The target is a DUF192 domain-containing protein from an unclassified Methanosphaera.

Target sequence: MYKITINDYNIEVECADTFKKRLFGLMGKKKFSGLLFKQKYSNRFCSSIHTSFMLVPIDLIYIDKNMRISQTTTLNPWNIFIPKDDNTKYILELPKNSIKNNDIKVNNTIKIKKNIKK

Starting minibinder: DEEEEVFKLAFRVAARLIKNGFSPKIAVSVFLSILKAGMDSDVEDALEFLEALEKKLESYKVESSSEEEQAYALLLLMKEAAEEAEEED

Here is the predicted structure of the unmutated complex.
């Protein structure tokens, strides 16, 4: 689990660190805390996100190498989003309205901490 | 070269999906999902999944013209294939 802090908003999410987690993502789920992608390749095409097989919309937050939010969007099922730059370090998928309800904005600073006991 | 193998097998699976009667949108979505999932050096897992999925598709016939029902059915097949791929070790 990873702890993510954006302003006063704190959440724990899984990381898509296996083939299965990356393949399925949040497909077929109506309830979820979120999913974190740690990008090995920062280019805009490797950082694109699609919502095929999704049951509900998701909020997308793109986080750059300086740990600042570079883009936010809400993506309906069966769509694709390609970010504007090649500097993505993390991508965070959250339930719809997470951005609106928590006043999350471009240039907000993000803290990401891996919660490992032992 | 192993990444090329994933690409070739993913492409073959997508072609079989279309031949079996799945919409092109669904077939392309599966192809892209597999490529994205395999980009971080999980080639063996991707190949095992693709082999399991291809085997399930050999005798599968699409029962609905509804893309939503096709997508749901395929998602279940993919989940079964993923579980079977993990059991082969």
């Amino acid at each position: 689990m990873y702890k993510i802090t954006i302003n006063d908003y704190n959440i724990e999410v899984e990381c898509a660190d296996t083939f299965k987690k990356r393949l399925f993502g949040l497909m077929g789920k109506k309830k979820f805390s979120g999913l974190l992608f740690k990008q090995k390749y920062s280019n805009r095409f490797c950082s694109s996100i699609h919502t095929s097989f999704m049951l509900v919309p998701i909020d997308l937050i793109y986080i750059d190498k300086n740990m600042r939010i570079s883009q936010t969007t809400t993506l309906n099922p069966w769509n694709i989003f390609i970010p504007k730059d090649d500097n993505t370090k993390y991508i965070l998928e959250l339930p719809k309205n997470s951005i609106k309800n928590n006043d999350i904005k471009v240039n907000n600073t993000i803290k990401i901490k891996k919660n490992i006991k032992k | 070269d192993e990444e090329e193998e994933v690409f070739k097998l993913a492409f073959r699976v997508a072609a079989r999906l279309i031949k079996n009667g799945f919409s092109p949108k669904i077939a392309v979505s599966v192809f892209l999902s597999i490529l994205k999932a395999g980009m971080d050096s999980d080639v063996e897992d991707a190949l095992e999944f693709l082999e399991a999925l291809e085997k399930k598709l050999e005798s599968y016939k699409v029962e609905s013209s509804s893309e939503e029902e096709q997508a749901y059915a395929l998602l279940l097949l993919m989940k079964e294939a993923a579980e079977e791929a993990e059991e082969e070790d």

Every structure and every effect on binding described here is a computed prediction, not a measurement.

The first design combines the binder swaps A37W and M78F, and is predicted to diminish binding sharply. Originally, A37 on helix 2 nestles against target F19, R22 and L23, while M78 on helix 4 meets target L23 and F24. The variant cannot be placed reliably on the target. Two added rings may overcrowd this patch, though neither can be singled out.

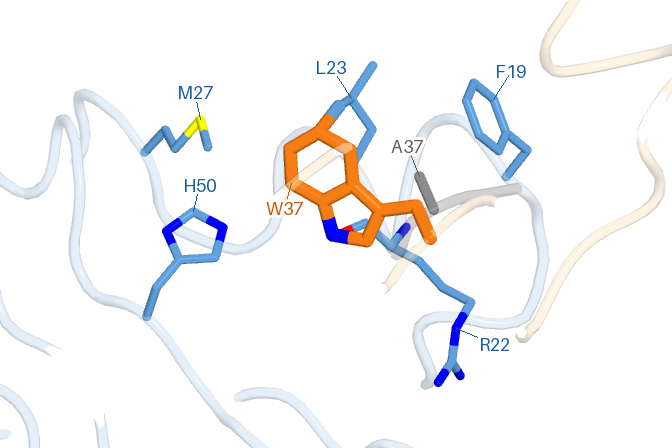
Binder swap A37W, with the old side chain gray, the new one orange, and target F19, R22, L23, M27 and H50 blue. Each close-up shows one of several predicted models, with close polar atoms joined by dashes; only those that persist from model to model count as bonds in the text.

With A37V and K79T, predicted binding is essentially unchanged. Valine keeps alanine's three target neighbors, though the backbone hydrogen bond to target R22 disappears. On helix 4, threonine only grazes target F24, where lysine lay against it. Modest growth at position 37 appears tolerable, and the starting sequence remains the current lead.

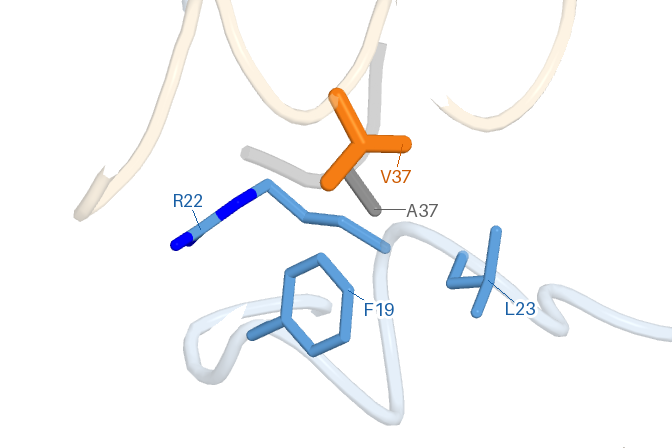
Binder swap A37V beside target F19, R22 and L23.

Pairing M39L with E86I leaves the score about level. Binder position 39 is peripheral with either side chain. On helix 4, E86 gives up a salt bridge to target K20, and isoleucine rests against target F19 and K20 instead. Nonpolar contact may offset the lost charge pair, but neither swap is kept.

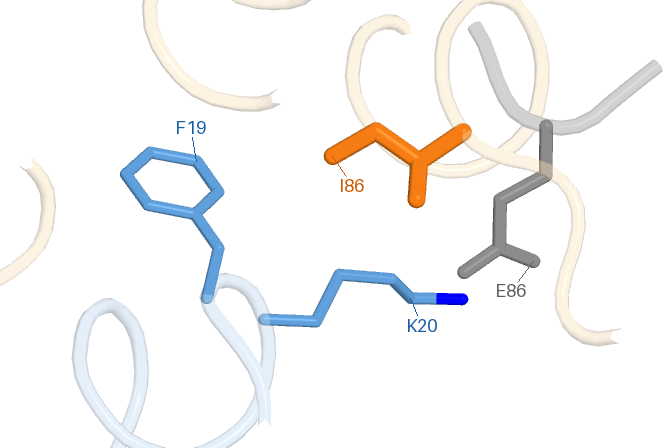
Binder swap E86I with target F19 and K20.

I26V and S29L, both on helix 2, bring a predicted loss. Valine still reaches target W78, as isoleucine does. Leucine replaces serine's hydrogen bond to target S52 with nonpolar contact against S52 and W78. A bulky residue may fit poorly where the helix runs so close to the target, although the shorter valine could also contribute.

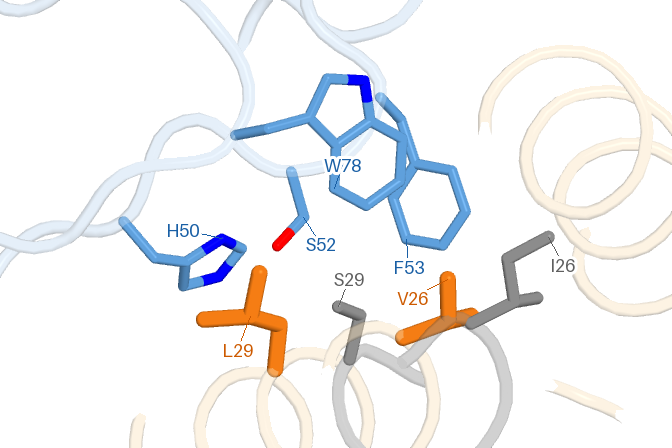
Binder swaps S29L and I26V facing target H50, S52, F53 and W78.

A design carrying S29T, S33T and D42N scores on a par with the current lead. T29 loses the hydrogen bond to target S52, while T33 keeps the one to target H50 and also leans on target L23. In the binder's loop, N42 gives up aspartate's bonds to target R22 and the F19 backbone, but binder D40 now pairs with R22. These shifts plausibly cancel.

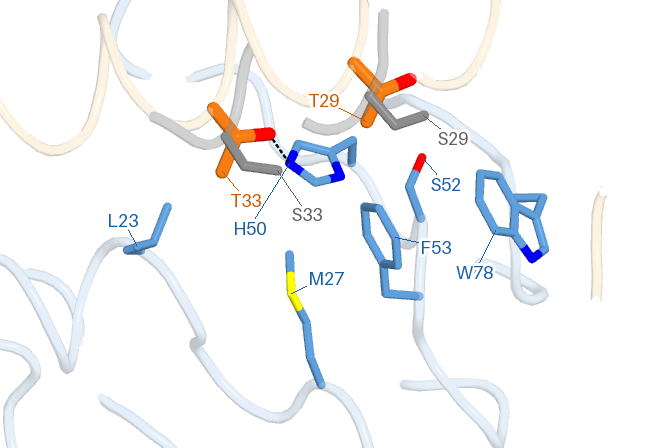
Binder swaps S33T and S29T near target L23, H50, S52 and F53.

The combination of D42M and M78Y is inferior by the score. Methionine spreads over target D17, T18, F19 and R22 without aspartate's hydrogen bond or salt bridge, and Y78 stays against target L23 and F24. Elsewhere, binder V30 leaves target F53 and binder S33 loses its hydrogen bond to target H50, suggesting that the larger residues disturb the seating of helix 2.

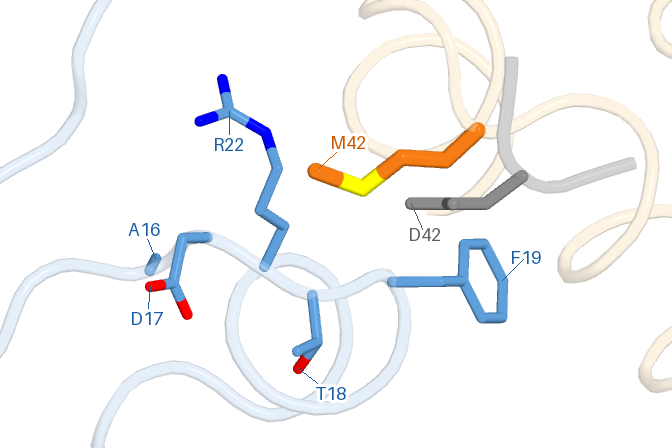
Binder swap D42M alongside target D17, T18, F19 and R22.

Introducing I26E and F49H is predicted to diminish binding. Glutamate abandons the contact isoleucine makes with target W78. On helix 3, F49 spans target F19 and L23, whereas histidine reaches only F19. Both swaps put polar groups against hydrophobic surface, a likely reason for the decline.

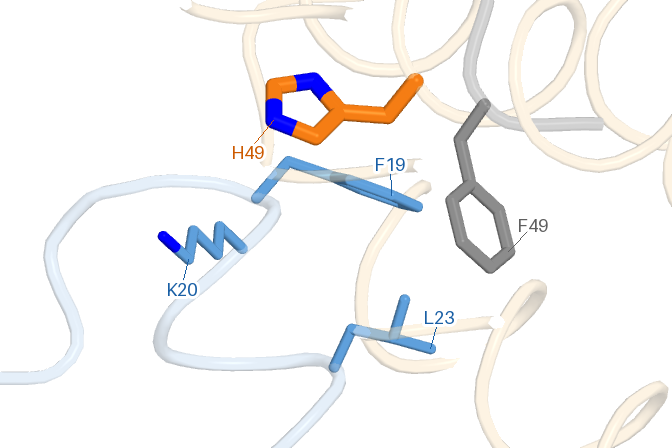
Binder swap F49H with target F19, K20 and L23.

For K25R with F49Q, the result is a predicted loss. Arginine lies on target W78 much as lysine does, but glutamine, like histidine before it, keeps target F19 and loses L23. The repeated pattern suggests that position 49 needs to cover both, although neither design changes it alone.

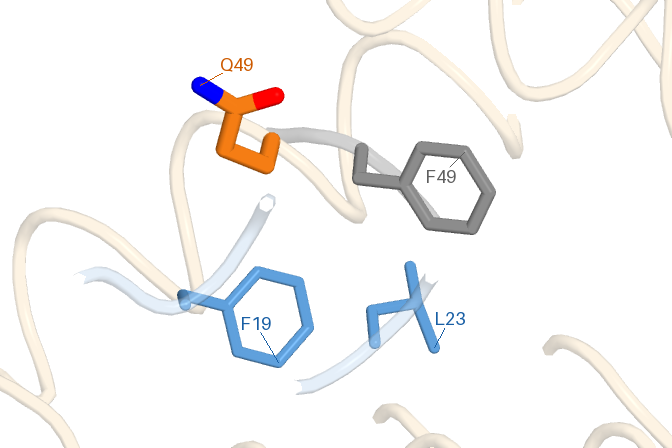
Binder swap F49Q next to target F19 and L23.

Together, D45F, M78K and E86Q are far inferior by the score. In the current lead, D45 touches target F19, M78 sits on target L23 and F24, and E86 pairs with target K20. No dependable model of the new complex emerges. Placing lysine's charge on a hydrophobic patch is one plausible cause, but the other swaps may share the blame.

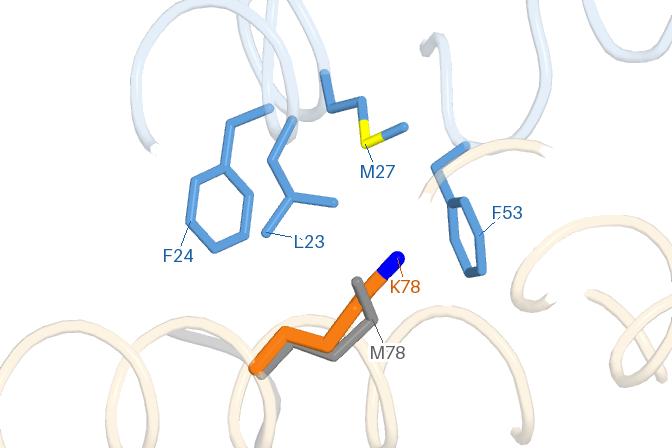
Binder swap M78K, laid onto the earlier design's pose, with target L23, F24, M27 and F53.

Adjacent swaps S33F and I34F produce a predicted loss. F33 exchanges a hydrogen bond to target H50 for contact with target L23, M27 and H50, while position 34 stays marginal. Binder A37 comes away from target F19 and R22, and binder S29 no longer bonds to target S52. The rings may prop helix 2 off the surface.

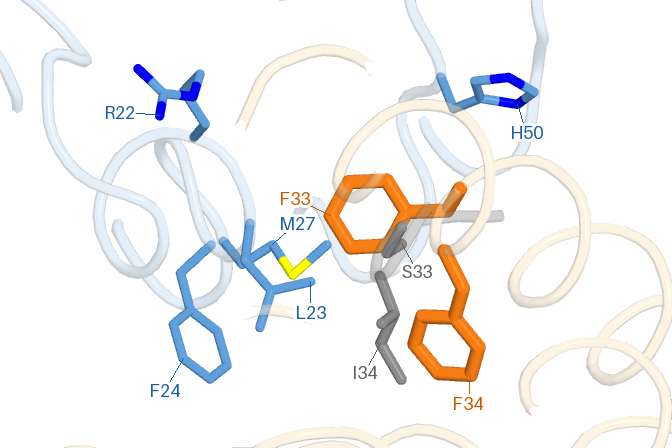
Binder swaps S33F and I34F among target R22, L23, F24, M27 and H50.

The design with A37Q, D45V and L75F is inferior by the score. Glutamine keeps alanine's neighbors and hydrogen bonds to target R22, V45 stays on target F19, and F75 stays on target F24 and M27. Binder K36 loses its bond to the target C46 backbone, but with so much preserved, the contacts offer no clear explanation.

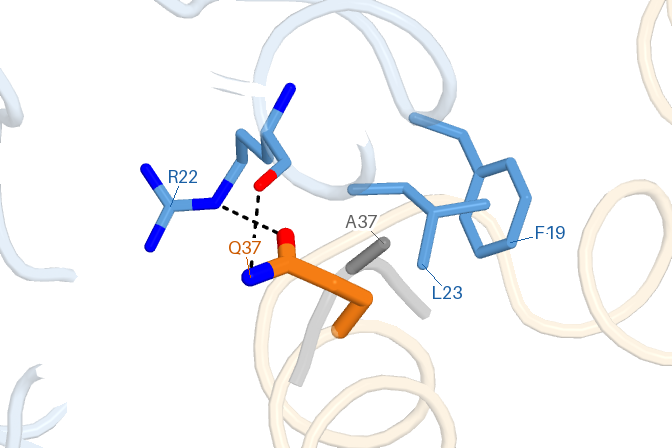
Binder swap A37Q against target F19, R22 and L23.

On helix 2, K36L and D40Q are predicted to boost binding. Leucine rests on target C46, giving up lysine's hydrogen bonds to the backbone of target C46 and S48. Where D40 simply touches target R22 and K40, glutamine also meets target Q39 and Y41 and hydrogen bonds to the backbone of target K40, Y41 and C46. Its longer reach and its amide, which both donates and accepts hydrogen bonds, probably suit this exposed loop backbone. Both swaps pass into the current lead.

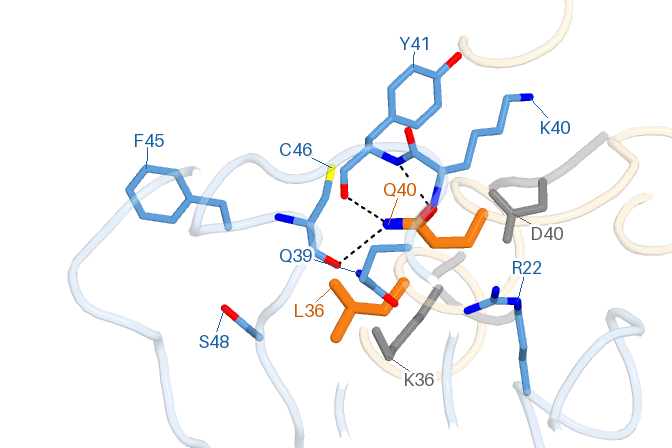
Binder swaps D40Q and K36L with target R22, Q39, K40, Y41, C46 and S48.

Adding L36W and A46N causes a large predicted loss. Tryptophan lies against target H50 and I80 instead of C46, and binder Q40 loses its bond to the C46 backbone. On helix 3, asparagine still touches target F19, but brings a polar group to the ring where alanine offers a methyl. Either the bulk or the polarity could be responsible.

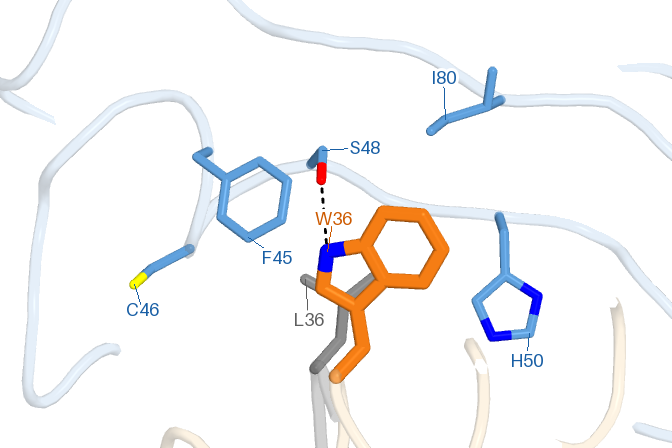
Binder swap L36W near target C46, S48, H50 and I80.

A46W with E86Q is predicted to diminish binding. Tryptophan remains on target F19, while Q86 loses the salt bridge to target K20 and finds no lasting partner. Binder Q40 also sits less closely against target K40 and Y41. Since an earlier design tolerates losing that salt bridge, crowding at position 46 is a reasonable suspect, though isoleucine there supplies contacts at 86 that glutamine lacks.

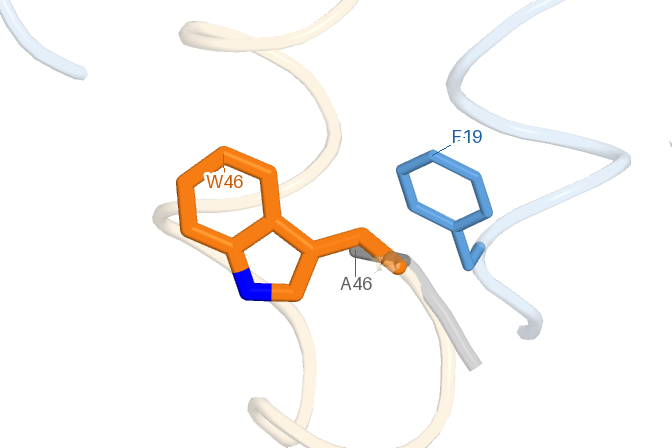
Binder swap A46W beside target F19.

Making the swaps I18V and S29G yields a predicted gain. Position 18, on helix 1, has no persistent target contact with either residue. Glycine gives up the hydrogen bond to target S52 and only skims the surface. Meanwhile binder L36 reaches target S48 and binder L74 reaches target F53, though binder M78 leaves target L23. Removing the side chain may let the helices settle closer, consistent with threonine being tolerated at 29 and leucine accompanying a loss. The current lead takes on both swaps.

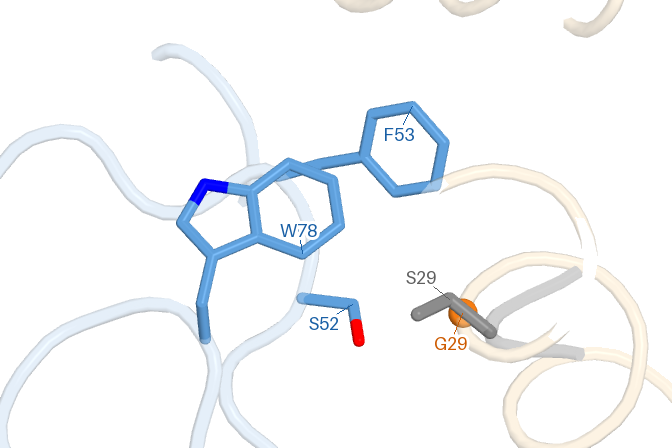
Binder swap S29G opposite target S52, F53 and W78.

With D45M and L75M, the design is inferior by the score. M45 touches target F19 as aspartate does. At position 75, leucine covers target F24 and M27, but methionine shifts to target M27 and G28. Uncovering part of the F24 ring may be the cost, along with binder L36 slipping off target S48.

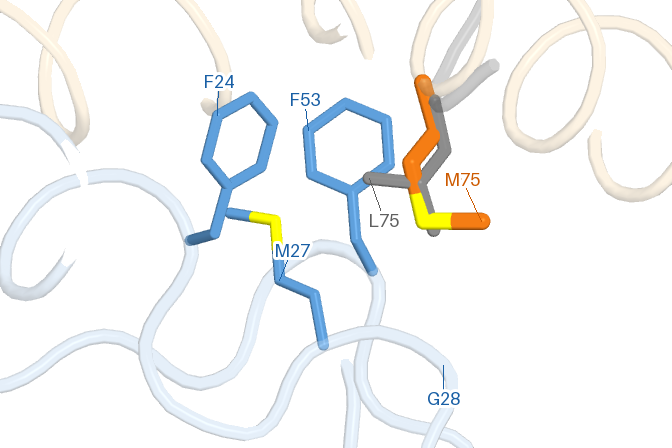
Binder swap L75M with target F24, M27, G28 and F53.

Combining Q40E, F49M and A82W is predicted to diminish binding greatly. Glutamate keeps the backbone hydrogen bonds to target K40 and Y41 but loses the one to C46 and most of glutamine's close packing, perhaps because a carboxylate cannot donate a hydrogen bond. M49 still spans target F19 and L23, and W82 adds target F19 to alanine's contacts with K20 and F24. Position 40 shows the clearest damage, but its effect is not isolated.

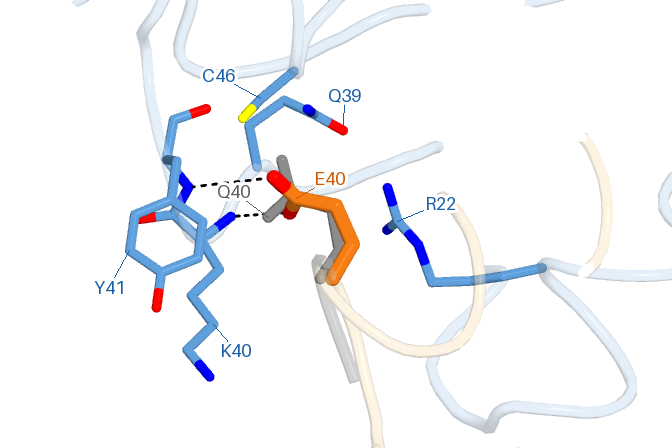
Binder swap Q40E amid target R22, Q39, K40, Y41 and C46.

A design bearing I34V, G38A and A82Q is superior by the score. Position 34 only brushes target F19 and L23, and position 38 only F19, both before and after. Q82 keeps alanine's partners, target K20 and F24. The new contacts arise elsewhere: binder I26 with target W78, binder L36 with target H50, and binder M78 with target F53. Alanine may steady helix 2 better than glycine, but the local contacts do not explain the gain. All three swaps are kept.

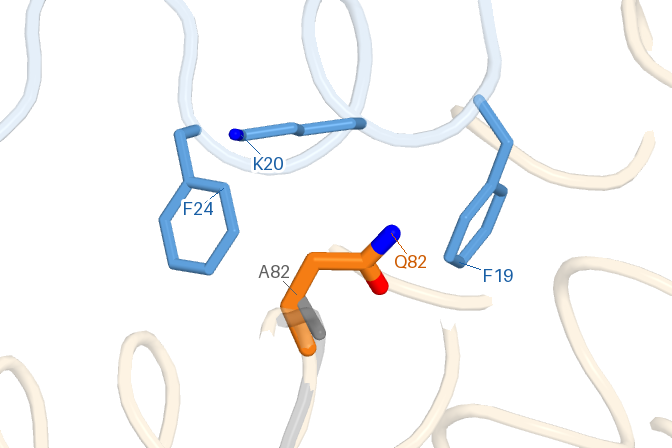
Binder swap A82Q near target F19, K20 and F24.

That design is the best overall and is far superior to the start by the score. It carries I18V, S29G, I34V, K36L, G38A, D40Q and A82Q.

Final sequence: DEEEEVFKLAFRVAARLVKNGFSPKIAVGVFLSVLLAAMQSDVEDALEFLEALEKKLESYKVESSSEEEQAYALLLLMKEAQEEAEEED

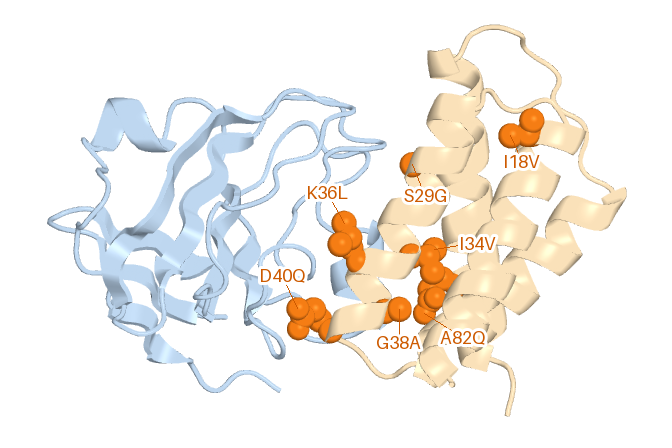
The whole final complex, with the target pale blue, the binder pale orange, and side chains that differ from the start as orange spheres.

The predictions favor a binder that covers two hydrophobic patches on this target. The patch formed by target F19, L23, F24 and M27 is met by binder A37, A46, F49, L75 and M78, with D45, K79 and Q82 also lying against its rings. Target F53 and W78 are met by binder K25, I26, V30, A71, L74 and again M78. Sizeable nonpolar side chains appear to suit binder positions 26, 49, 75 and 78, while small ones suit the close approaches: glycine at 29, serine or threonine at 33 to bond with target H50, alanine or valine at 37, and alanine at 46.

The favored polar anchor is a neutral glutamine at binder position 40, bonded to the backbone of target K40, Y41 and C46, with leucine nearby at 36. The salt bridge from binder E86 to target K20 seems replaceable by nonpolar contact, and the hydrogen bond to target S52 appears dispensable.

The predictions argue against large rings at binder positions 33, 36, 37, 46 and 78, polar or charged residues at 26, 49 and 78, and a carboxylate at 40. Because every design changes several residues at once, each of these preferences is an inference from combined swaps.